Varying a nanobody against a bacterial monooxygenase

The target was a bacterial monooxygenase, possibly a single domain of it: MILISMIQNPPESAKEMVKRSMQMPRLPEFIKTRGPYVASVVGEGIKTLTVYDFEDSKYGEAMKHIGKSLGAFHEVPGFTYSIGVWFRAKDAYEAFGVI

The starting nanobody, numbered sequentially along its chain, was: QVQLVESGGGLVQPGGSLRLSCAASGSTSSIFDMGWYRQAPGEQRESVASMFDNGYAYYADSVKGRFTISRDNAKNTVALQMNSLKPEDTAVYYCHAFVHTRGRLGSYWGQGTQVTVSS

Backbone model:
């Protein structure tokens, strides 16, 4: 299963965001991560993208850890997030009936 | 705040079927997923099935091909059709939802409904 998160904060919160991220425990080994990847977007602030890859059967356990990670930033001013389920192209095309 | 209300549990013989339903109410503006967990006596609570806002459905390996999850986003409801039930499916089934709220993903649980598979 592929989950992609995007978190966003204003530049004024960047030090607090880094502080909280450094205090977080490492994710279990079964959750493979890519990134985080960081961009500064004019008028939107700092965006951080993380890709999570884990076996579908571990969704419930994975979400306990990923959800807790997102919650660590809850009270940071201007913090927002998104998270979604993504497919590898092959799997998506089979599911959509294109191949 | 979100409240989840389950229905449809009961006693059934092996090979039988049940349909669980869960309705979400309250501040349901953005549900990320809705799904079902179960807990047998002496066991840890385990994920059974979840339906995401994009229509993707996850199933635990132990229920694939027997259980079907469906979600009505307009009504904020999720249903679990359980077919070919086995004694091993005996558990309390909990509805669960992750809900987007301001700056976090909220986790909400129903009260649970008992499913018993016994001859």
């Amino acid at each position: 299963m592929i989950l992609i998160s995007m978190i966003q904060n204003p530049p004024e919160s960047a030090k607090e965001m880094v502080k909280r991220s450094m205090q977080m425990p490492r994710l279990p080994e079964f959750i493979k991560t890519r990134g985080p990847y960081v961009a500064s977007v004019v008028g939107e602030g700092i965006k951080t993208l993380t890709v999570y890859d884990f076996e579908d059967s571990k969704y419930g356990e994975a979400m306990k850890h990923i959800g807790k990670s997102l919650g660590a930033f809850h009270e940071v001013p201007g913090f927002t997030y998104s998270i979604g389920v993504w497919f590898r192209a092959k799997d998506a095309y089979e599911a959509f009936g294109v191949i | 705040q979100v409240q989840l209300v389950e229905s449809g549990g009961g006693l059934v013989q092996p090979g039988g079927s049940l349909r669980l339903s869960c309705a979400a109410s309250g501040s349901t503006s953005s549900i990320f997923d809705m799904g079902w967990y179960r807990q047998a006596p002496g066991e840890q609570r385990e994920s059974v099935a979840s339906m995401f806002d994009n229509g993707y459905a996850y199933y635990a390996d132990s229920v694939k091909g027997r259980f079907t999850i469906s979600r009505d986003n307009a009504k904020n409801t999720v249903a679990l059709q359980m077919n070919s039930l086995k004694p091993e499916d005996t558990a309390v089934y909990y509805c669960h939802a992750f809900v987007h709220t301001r700056g976090r993903l909220g986790s909400y649980w129903g009260q649970g409904t008992q499913v018993t598979v016994s001859s």

Every structure described here, and every gain, loss or lack of change in binding, was computed rather than measured.

We begin with p.Tyr58Met, in the binder's CDR2. The tyrosine lay against target Met1, Asp56, Ser57 and Tyr59, with a hydrogen bond to the Ser57 backbone. Engineered into the starting nanobody, the substitution tightened predicted binding, and this became the working design. Methionine gave up Ser57 but kept the other neighbours, while binder Asp33 settled against target Tyr59. A slim, flexible chain may have fitted here more easily than a ring.

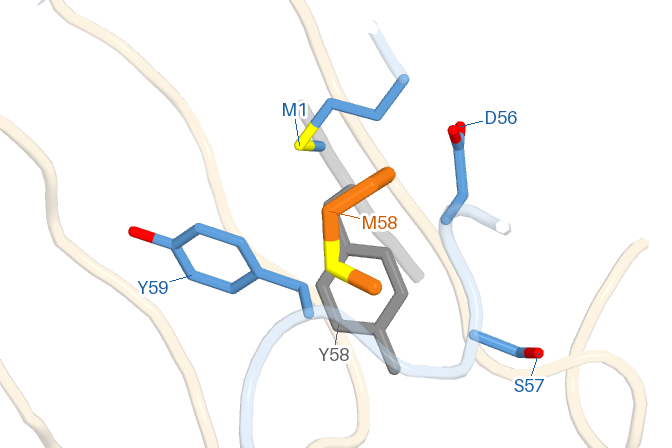
The p.Tyr58Met site with target Met1, Asp56, Ser57 and Tyr59; in all close-ups the old side chain is gray, the new one orange and the target's residues blue. These views use one predicted model apiece and draw its polar contacts as dashes; the text goes by what most predictions agree on, which may be fewer bonds.

Next came p.Phe32Ile with p.Asp33Leu, in CDR1. Phe32 rested on the target strand at Ile83 and Gly84, and Asp33 hydrogen-bonded to target Tyr59. When it came to this pair, predicted binding got much worse, and it was dropped. The complex could not be modelled reliably. An aromatic face and a polar partner had gone together, so either loss might have been responsible.

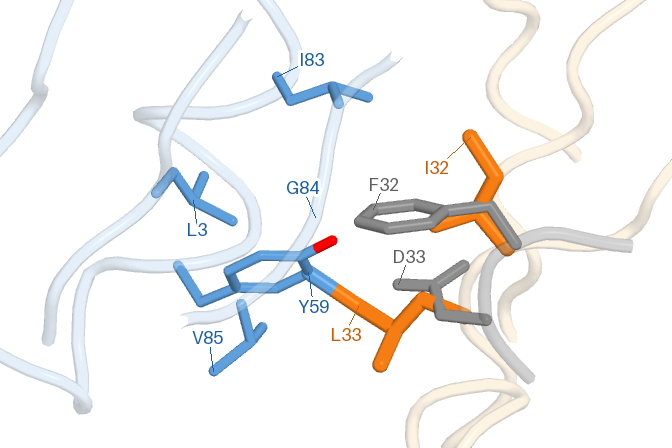
The p.Phe32Ile and p.Asp33Leu sites with target Leu3, Tyr59, Ile83, Gly84 and Val85.

In CDR3, p.Phe98Tyr was combined with p.Gly103Ser. Phe98 touched target Tyr59 and Met63, while Gly103 only grazed Leu70, His74, Phe79 and Tyr81. With both applied, modelled binding was enhanced, and both joined the working design. Tyr98 stayed on Met63, and Ser103 hydrogen-bonded to His74 and leaned on Phe79, although some CDR2 contacts with target Met1 and Val85 disappeared. The serine's new bond was a plausible explanation, but this variant could not divide the credit.

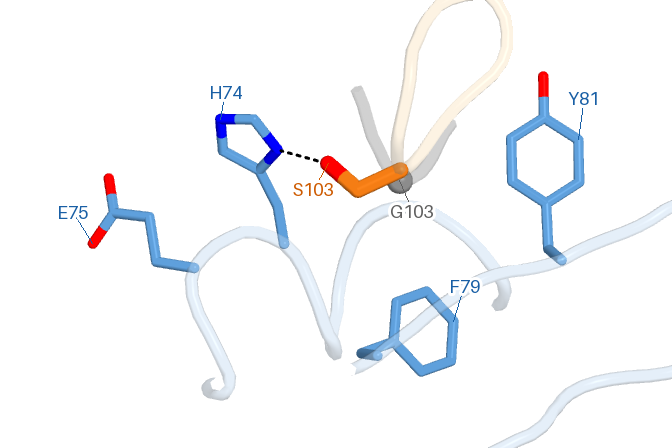
The p.Gly103Ser site with target His74, Glu75, Phe79 and Tyr81.

Further along CDR3 was p.His100Val. The histidine both lay against target Tyr81 and formed a hydrogen bond with it. Predicted binding after this substitution was far worse than that of the working design, so histidine stayed. No dependable bound arrangement emerged. Valine offers neither a flat ring nor polar side-chain atoms, and the site probably needed at least one of those.

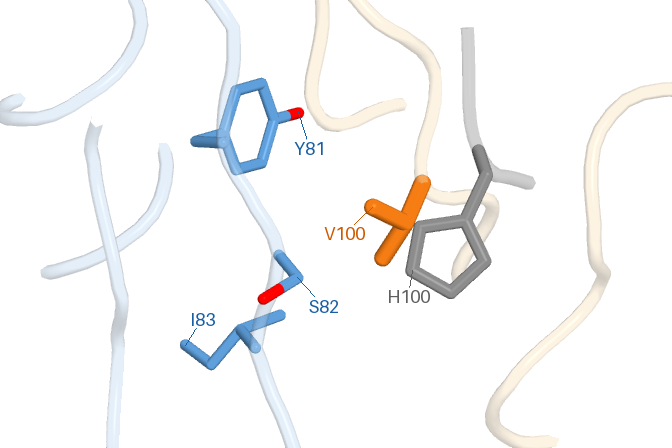
The p.His100Val site with target Tyr81, Ser82 and Ile83.

That brings us to p.Phe52Val, in CDR2, where the ring spanned target Met1, Tyr59 and Val85. Engineered into the working design, it strengthened computed binding and was carried forward. Valine itself reached only Val85, but binder Tyr56 regained Met1 and Val85 and nestled against target Asp56. The smaller residue apparently made room for its neighbour.

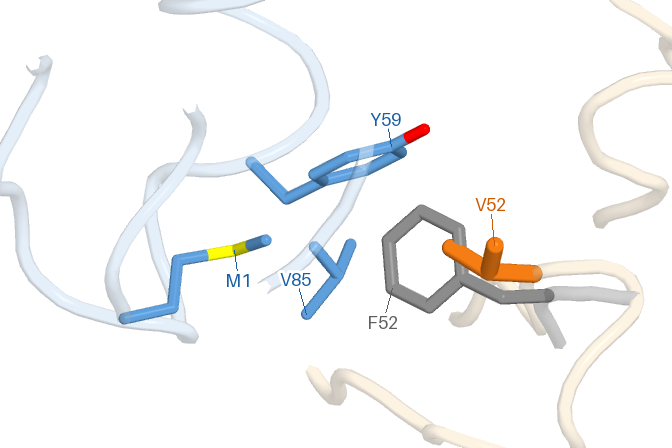
The p.Phe52Val site with target Met1, Tyr59 and Val85.

The substitution p.Thr101Arg concerned a CDR3 threonine that hardly reached target Tyr81. Here, predicted binding stayed about where it was, and the working design was unchanged. Arginine was just as remote, though binder Ser103 picked up a hydrogen bond to the backbone of target Glu75. The added charge seemed to have no partner within reach.

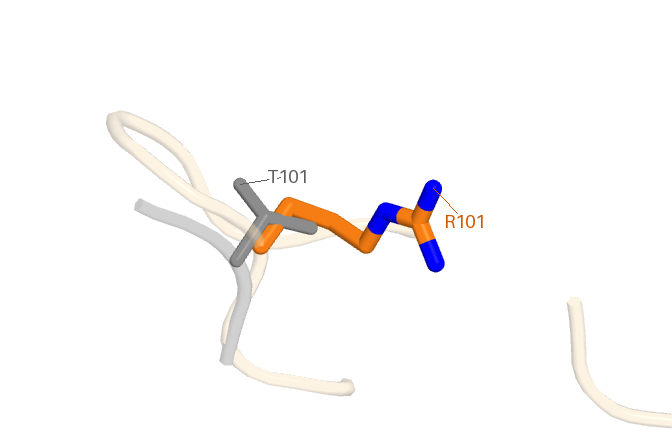
The p.Thr101Arg site, with no target residue near enough to be drawn.

Then p.Arg102Lys was paired with p.Arg104Glu, also in CDR3. Arg102 skimmed target Phe79, Thr80 and Tyr81, while Arg104 lay on His74 and bonded through its backbone to Tyr81. With these applied, expected binding was roughly maintained, and neither was adopted. The contacts survived even the charge reversal at 104. That made sense, since a backbone hydrogen bond does not require any particular side-chain charge.

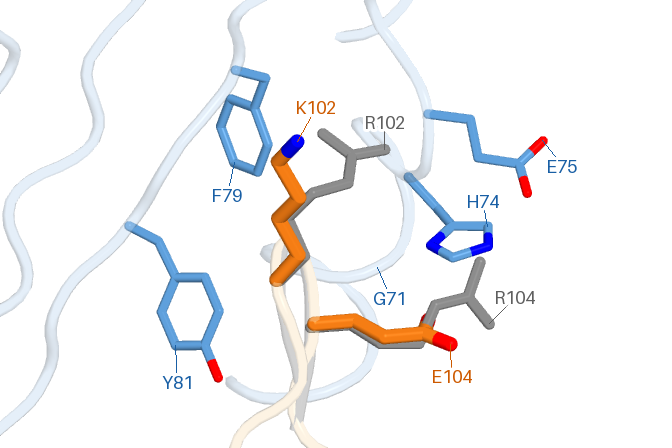
The p.Arg104Glu and p.Arg102Lys sites with target Gly71, His74, Glu75, Phe79 and Tyr81.

Consider now p.Ser103Tyr, which replaced the CDR3 serine bonded to target His74 and touching Phe79. Modelled binding afterwards was on par with that of the working design, which kept its serine. Tyrosine lay against target Glu75 instead, binder Arg104 left His74, and binder Asn54 recovered a hydrogen bond to the backbone of target Val85. Gains and losses may have cancelled, so the serine's bond looked replaceable.

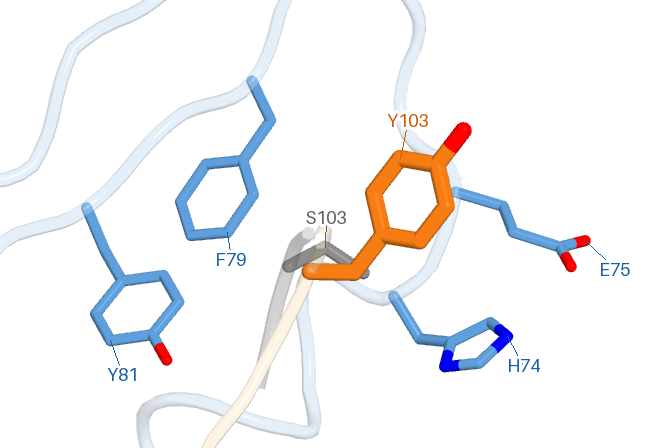
The p.Ser103Tyr site with target His74, Glu75, Phe79 and Tyr81.

Another variant joined p.Asp33Pro in CDR1 to p.Arg104Tyr in CDR3. Asp33 touched and hydrogen-bonded to target Tyr59, and Arg104 engaged His74 and Tyr81. Introduced into the working design, the pair sharply loosened predicted binding and was discarded. No trustworthy placement was found. Proline could have distorted the backbone, or tyrosine could have crowded the site at 104; the two were not tested apart.

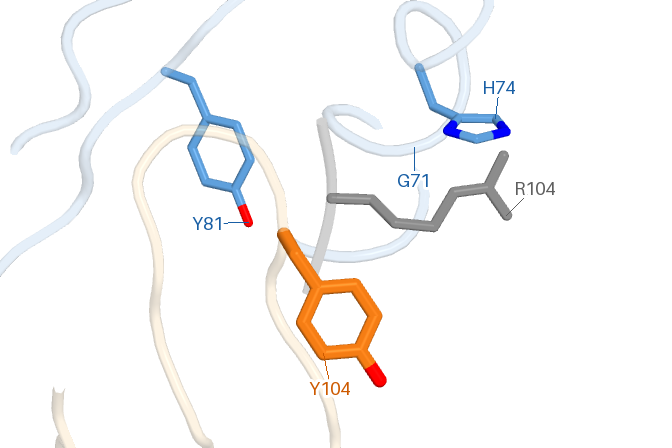
The p.Arg104Tyr site with target Gly71, His74 and Tyr81.

We turn to p.Phe32Leu in CDR1 with p.Tyr98Phe in CDR3. Phe32 by then sat on target Met63 and Ile83, and Tyr98 also on Met63. For this combination, computed binding got much worse, and it was set aside. Phe98 held its contact, but Leu32 scarcely reached the target. Binder Tyr56 lost Met1 and Val85, and His100 no longer lay against Tyr81, while contacts appeared with target Ala95 and Gly67. Losing the ring at 32 may have shifted the binder, though the missing hydroxyl at 98 could also have mattered.

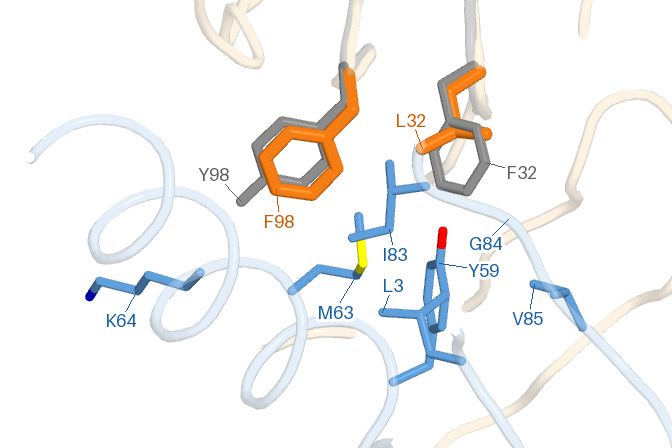
The p.Phe32Leu and p.Tyr98Phe sites with target Leu3, Tyr59, Met63, Lys64, Ile83, Gly84 and Val85.

The substitution p.Arg102Ala shortened the CDR3 side chain that brushed target Phe79, Thr80 and Tyr81. With it applied, predicted binding was essentially maintained, and the working design stood. Alanine was equally marginal, and binder Asn54 bonded to the Val85 backbone. Arginine, lysine and alanine all seemed acceptable, as one would expect at the rim of an interface.

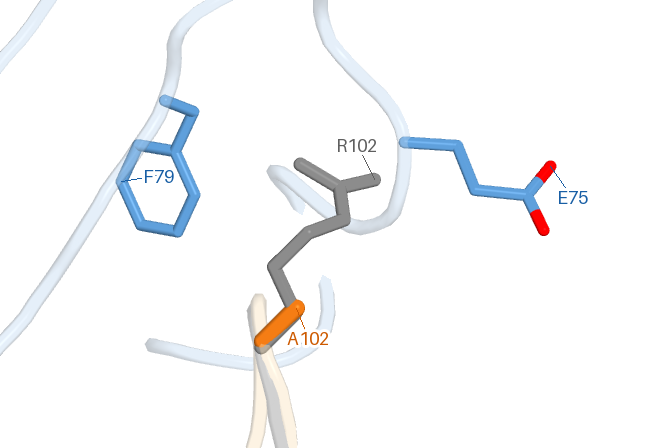
The p.Arg102Ala site with target Glu75 and Phe79.

Back in CDR2, p.Met58Trp replaced the methionine lying against target Met1, Asp56 and Tyr59. Predicted binding after this change was far worse than that of the working design, so methionine remained. Tryptophan kept those neighbours and added Ser57, and the bond from binder Asn54 to Val85 appeared again, so the contacts alone did not explain the drop. Since tyrosine had also trailed methionine, rigid bulk was a likely problem.

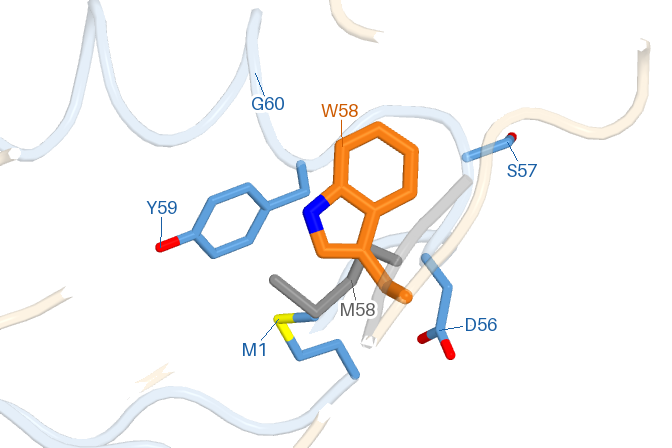
The p.Met58Trp site with target Met1, Asp56, Ser57, Tyr59 and Gly60.

In CDR1, p.Asp33Met removed the aspartate's hydrogen bond and contact with target Tyr59. Engineered into the working design, it broadly preserved modelled binding and was not retained. Methionine moved onto target Met63, and binder Tyr56 lost Met1. Meanwhile binder Ser47 met Tyr59, and the backbones of binder Ala49 and Ser50 hydrogen-bonded to it. Other groups apparently compensated, so losing aspartate need not by itself explain the leucine and proline results.

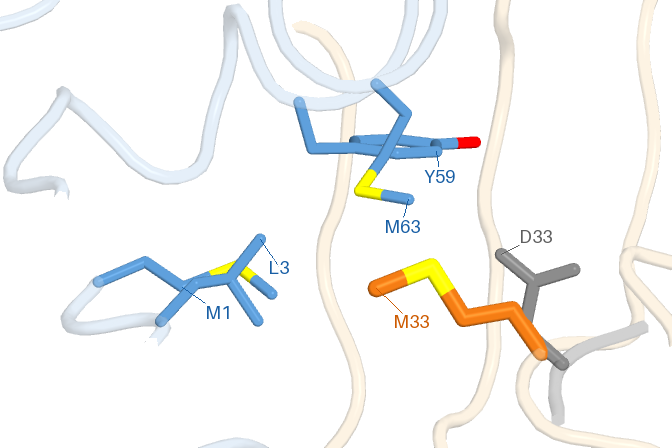
The p.Asp33Met site with target Met1, Leu3, Tyr59 and Met63.

Within CDR3, p.Tyr98Leu was tried alongside p.Arg102Lys. Tyr98 rested on the target helix at Met63, and Arg102 remained on the fringe near Phe79, Thr80 and Tyr81. As for predicted binding, it got worse, and the pair was left behind. Both new residues kept their predecessors' contacts, and binder Asn54 bonded to the Val85 backbone. Given the tolerance seen at 102, leucine was the likelier cause.

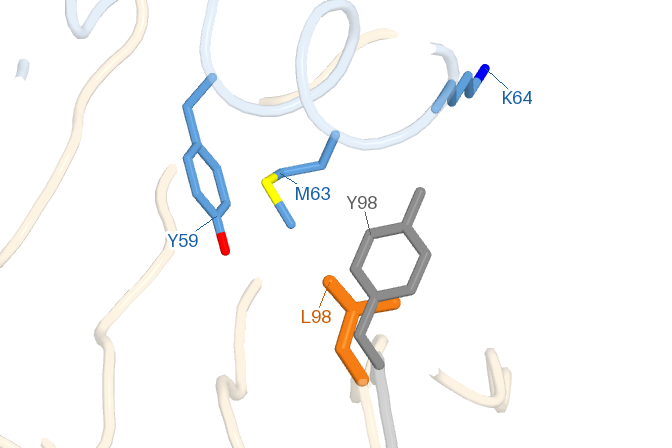
The p.Tyr98Leu site with target Tyr59, Met63 and Lys64.

The substitution p.Tyr59Leu altered the binder's own Tyr59, in CDR2, which only just reached target Asp56 and Ser57. With it applied, expected binding was about the same, and tyrosine was kept. Leucine merely brushed Ser57, suggesting that this position contributed little.

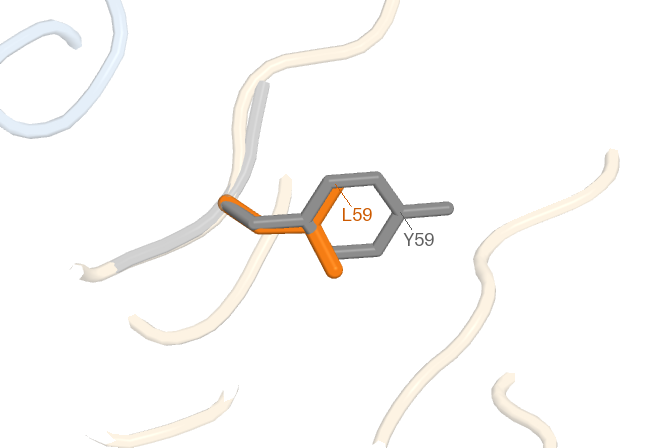
The binder's p.Tyr59Leu site, with no target residue near enough to be drawn.

On its own, p.Tyr98Leu again replaced the CDR3 ring resting on target Met63. Computed binding was far worse than that of the working design, and the substitution was not kept. Leucine still touched Met63, while binder Ser103 shifted its hydrogen bond from the side chain of target His74 to its backbone and lay against that residue. Aromatic rings pair well with methionine sulfur, which leucine perhaps could not imitate. The contacts did not show why the loss was milder alongside Lys102.

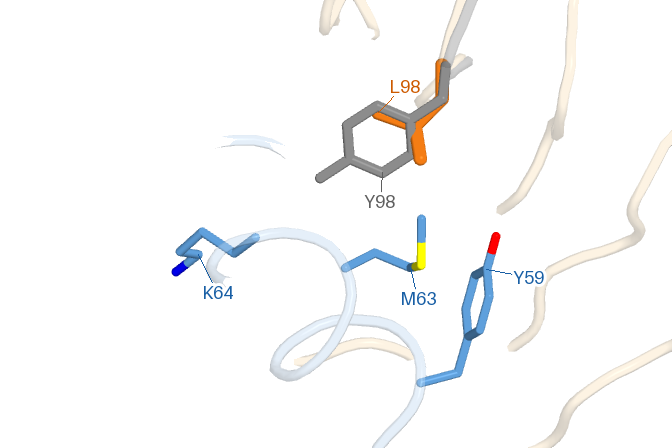
The lone p.Tyr98Leu substitution with target Tyr59, Met63 and Lys64.

The best design overall thus carried p.Phe52Val, p.Tyr58Met, p.Phe98Tyr and p.Gly103Ser. It was predicted to bind far better than the start, with moderate confidence in the modelled interface.

Its sequence was: QVQLVESGGGLVQPGGSLRLSCAASGSTSSIFDMGWYRQAPGEQRESVASMVDNGYAMYADSVKGRFTISRDNAKNTVALQMNSLKPEDTAVYYCHAYVHTRSRLGSYWGQGTQVTVSS

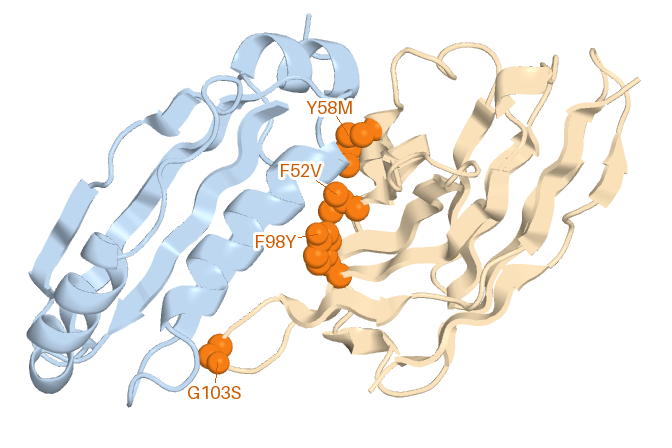
The whole final complex, with the target pale blue, the binder pale orange and the side chains that differ from the start as orange spheres.

So what did this target want? The predictions favored an aromatic residue at binder 98 against target Met63, and histidine at 100 against target Tyr81, which the backbone at 104 also engaged. They probably favored phenylalanine at 32, over target Met63 and Ile83, though it was never changed alone. Around target Met1, Asp56, Tyr59 and Val85, they favored a small hydrophobic residue at 52 and a flexible one at 58, flanking binder Tyr56.

Serine or tyrosine served at 103, and aspartate or methionine at 33, while binder positions 59, 101 and 102 looked permissive and 104 accepted either charge. The predictions argued against large rings at 52 and 58, leucine at 98 and valine at 100, and, less certainly because they came in pairs, against aliphatic residues at 32, leucine or proline at 33 and tyrosine at 104.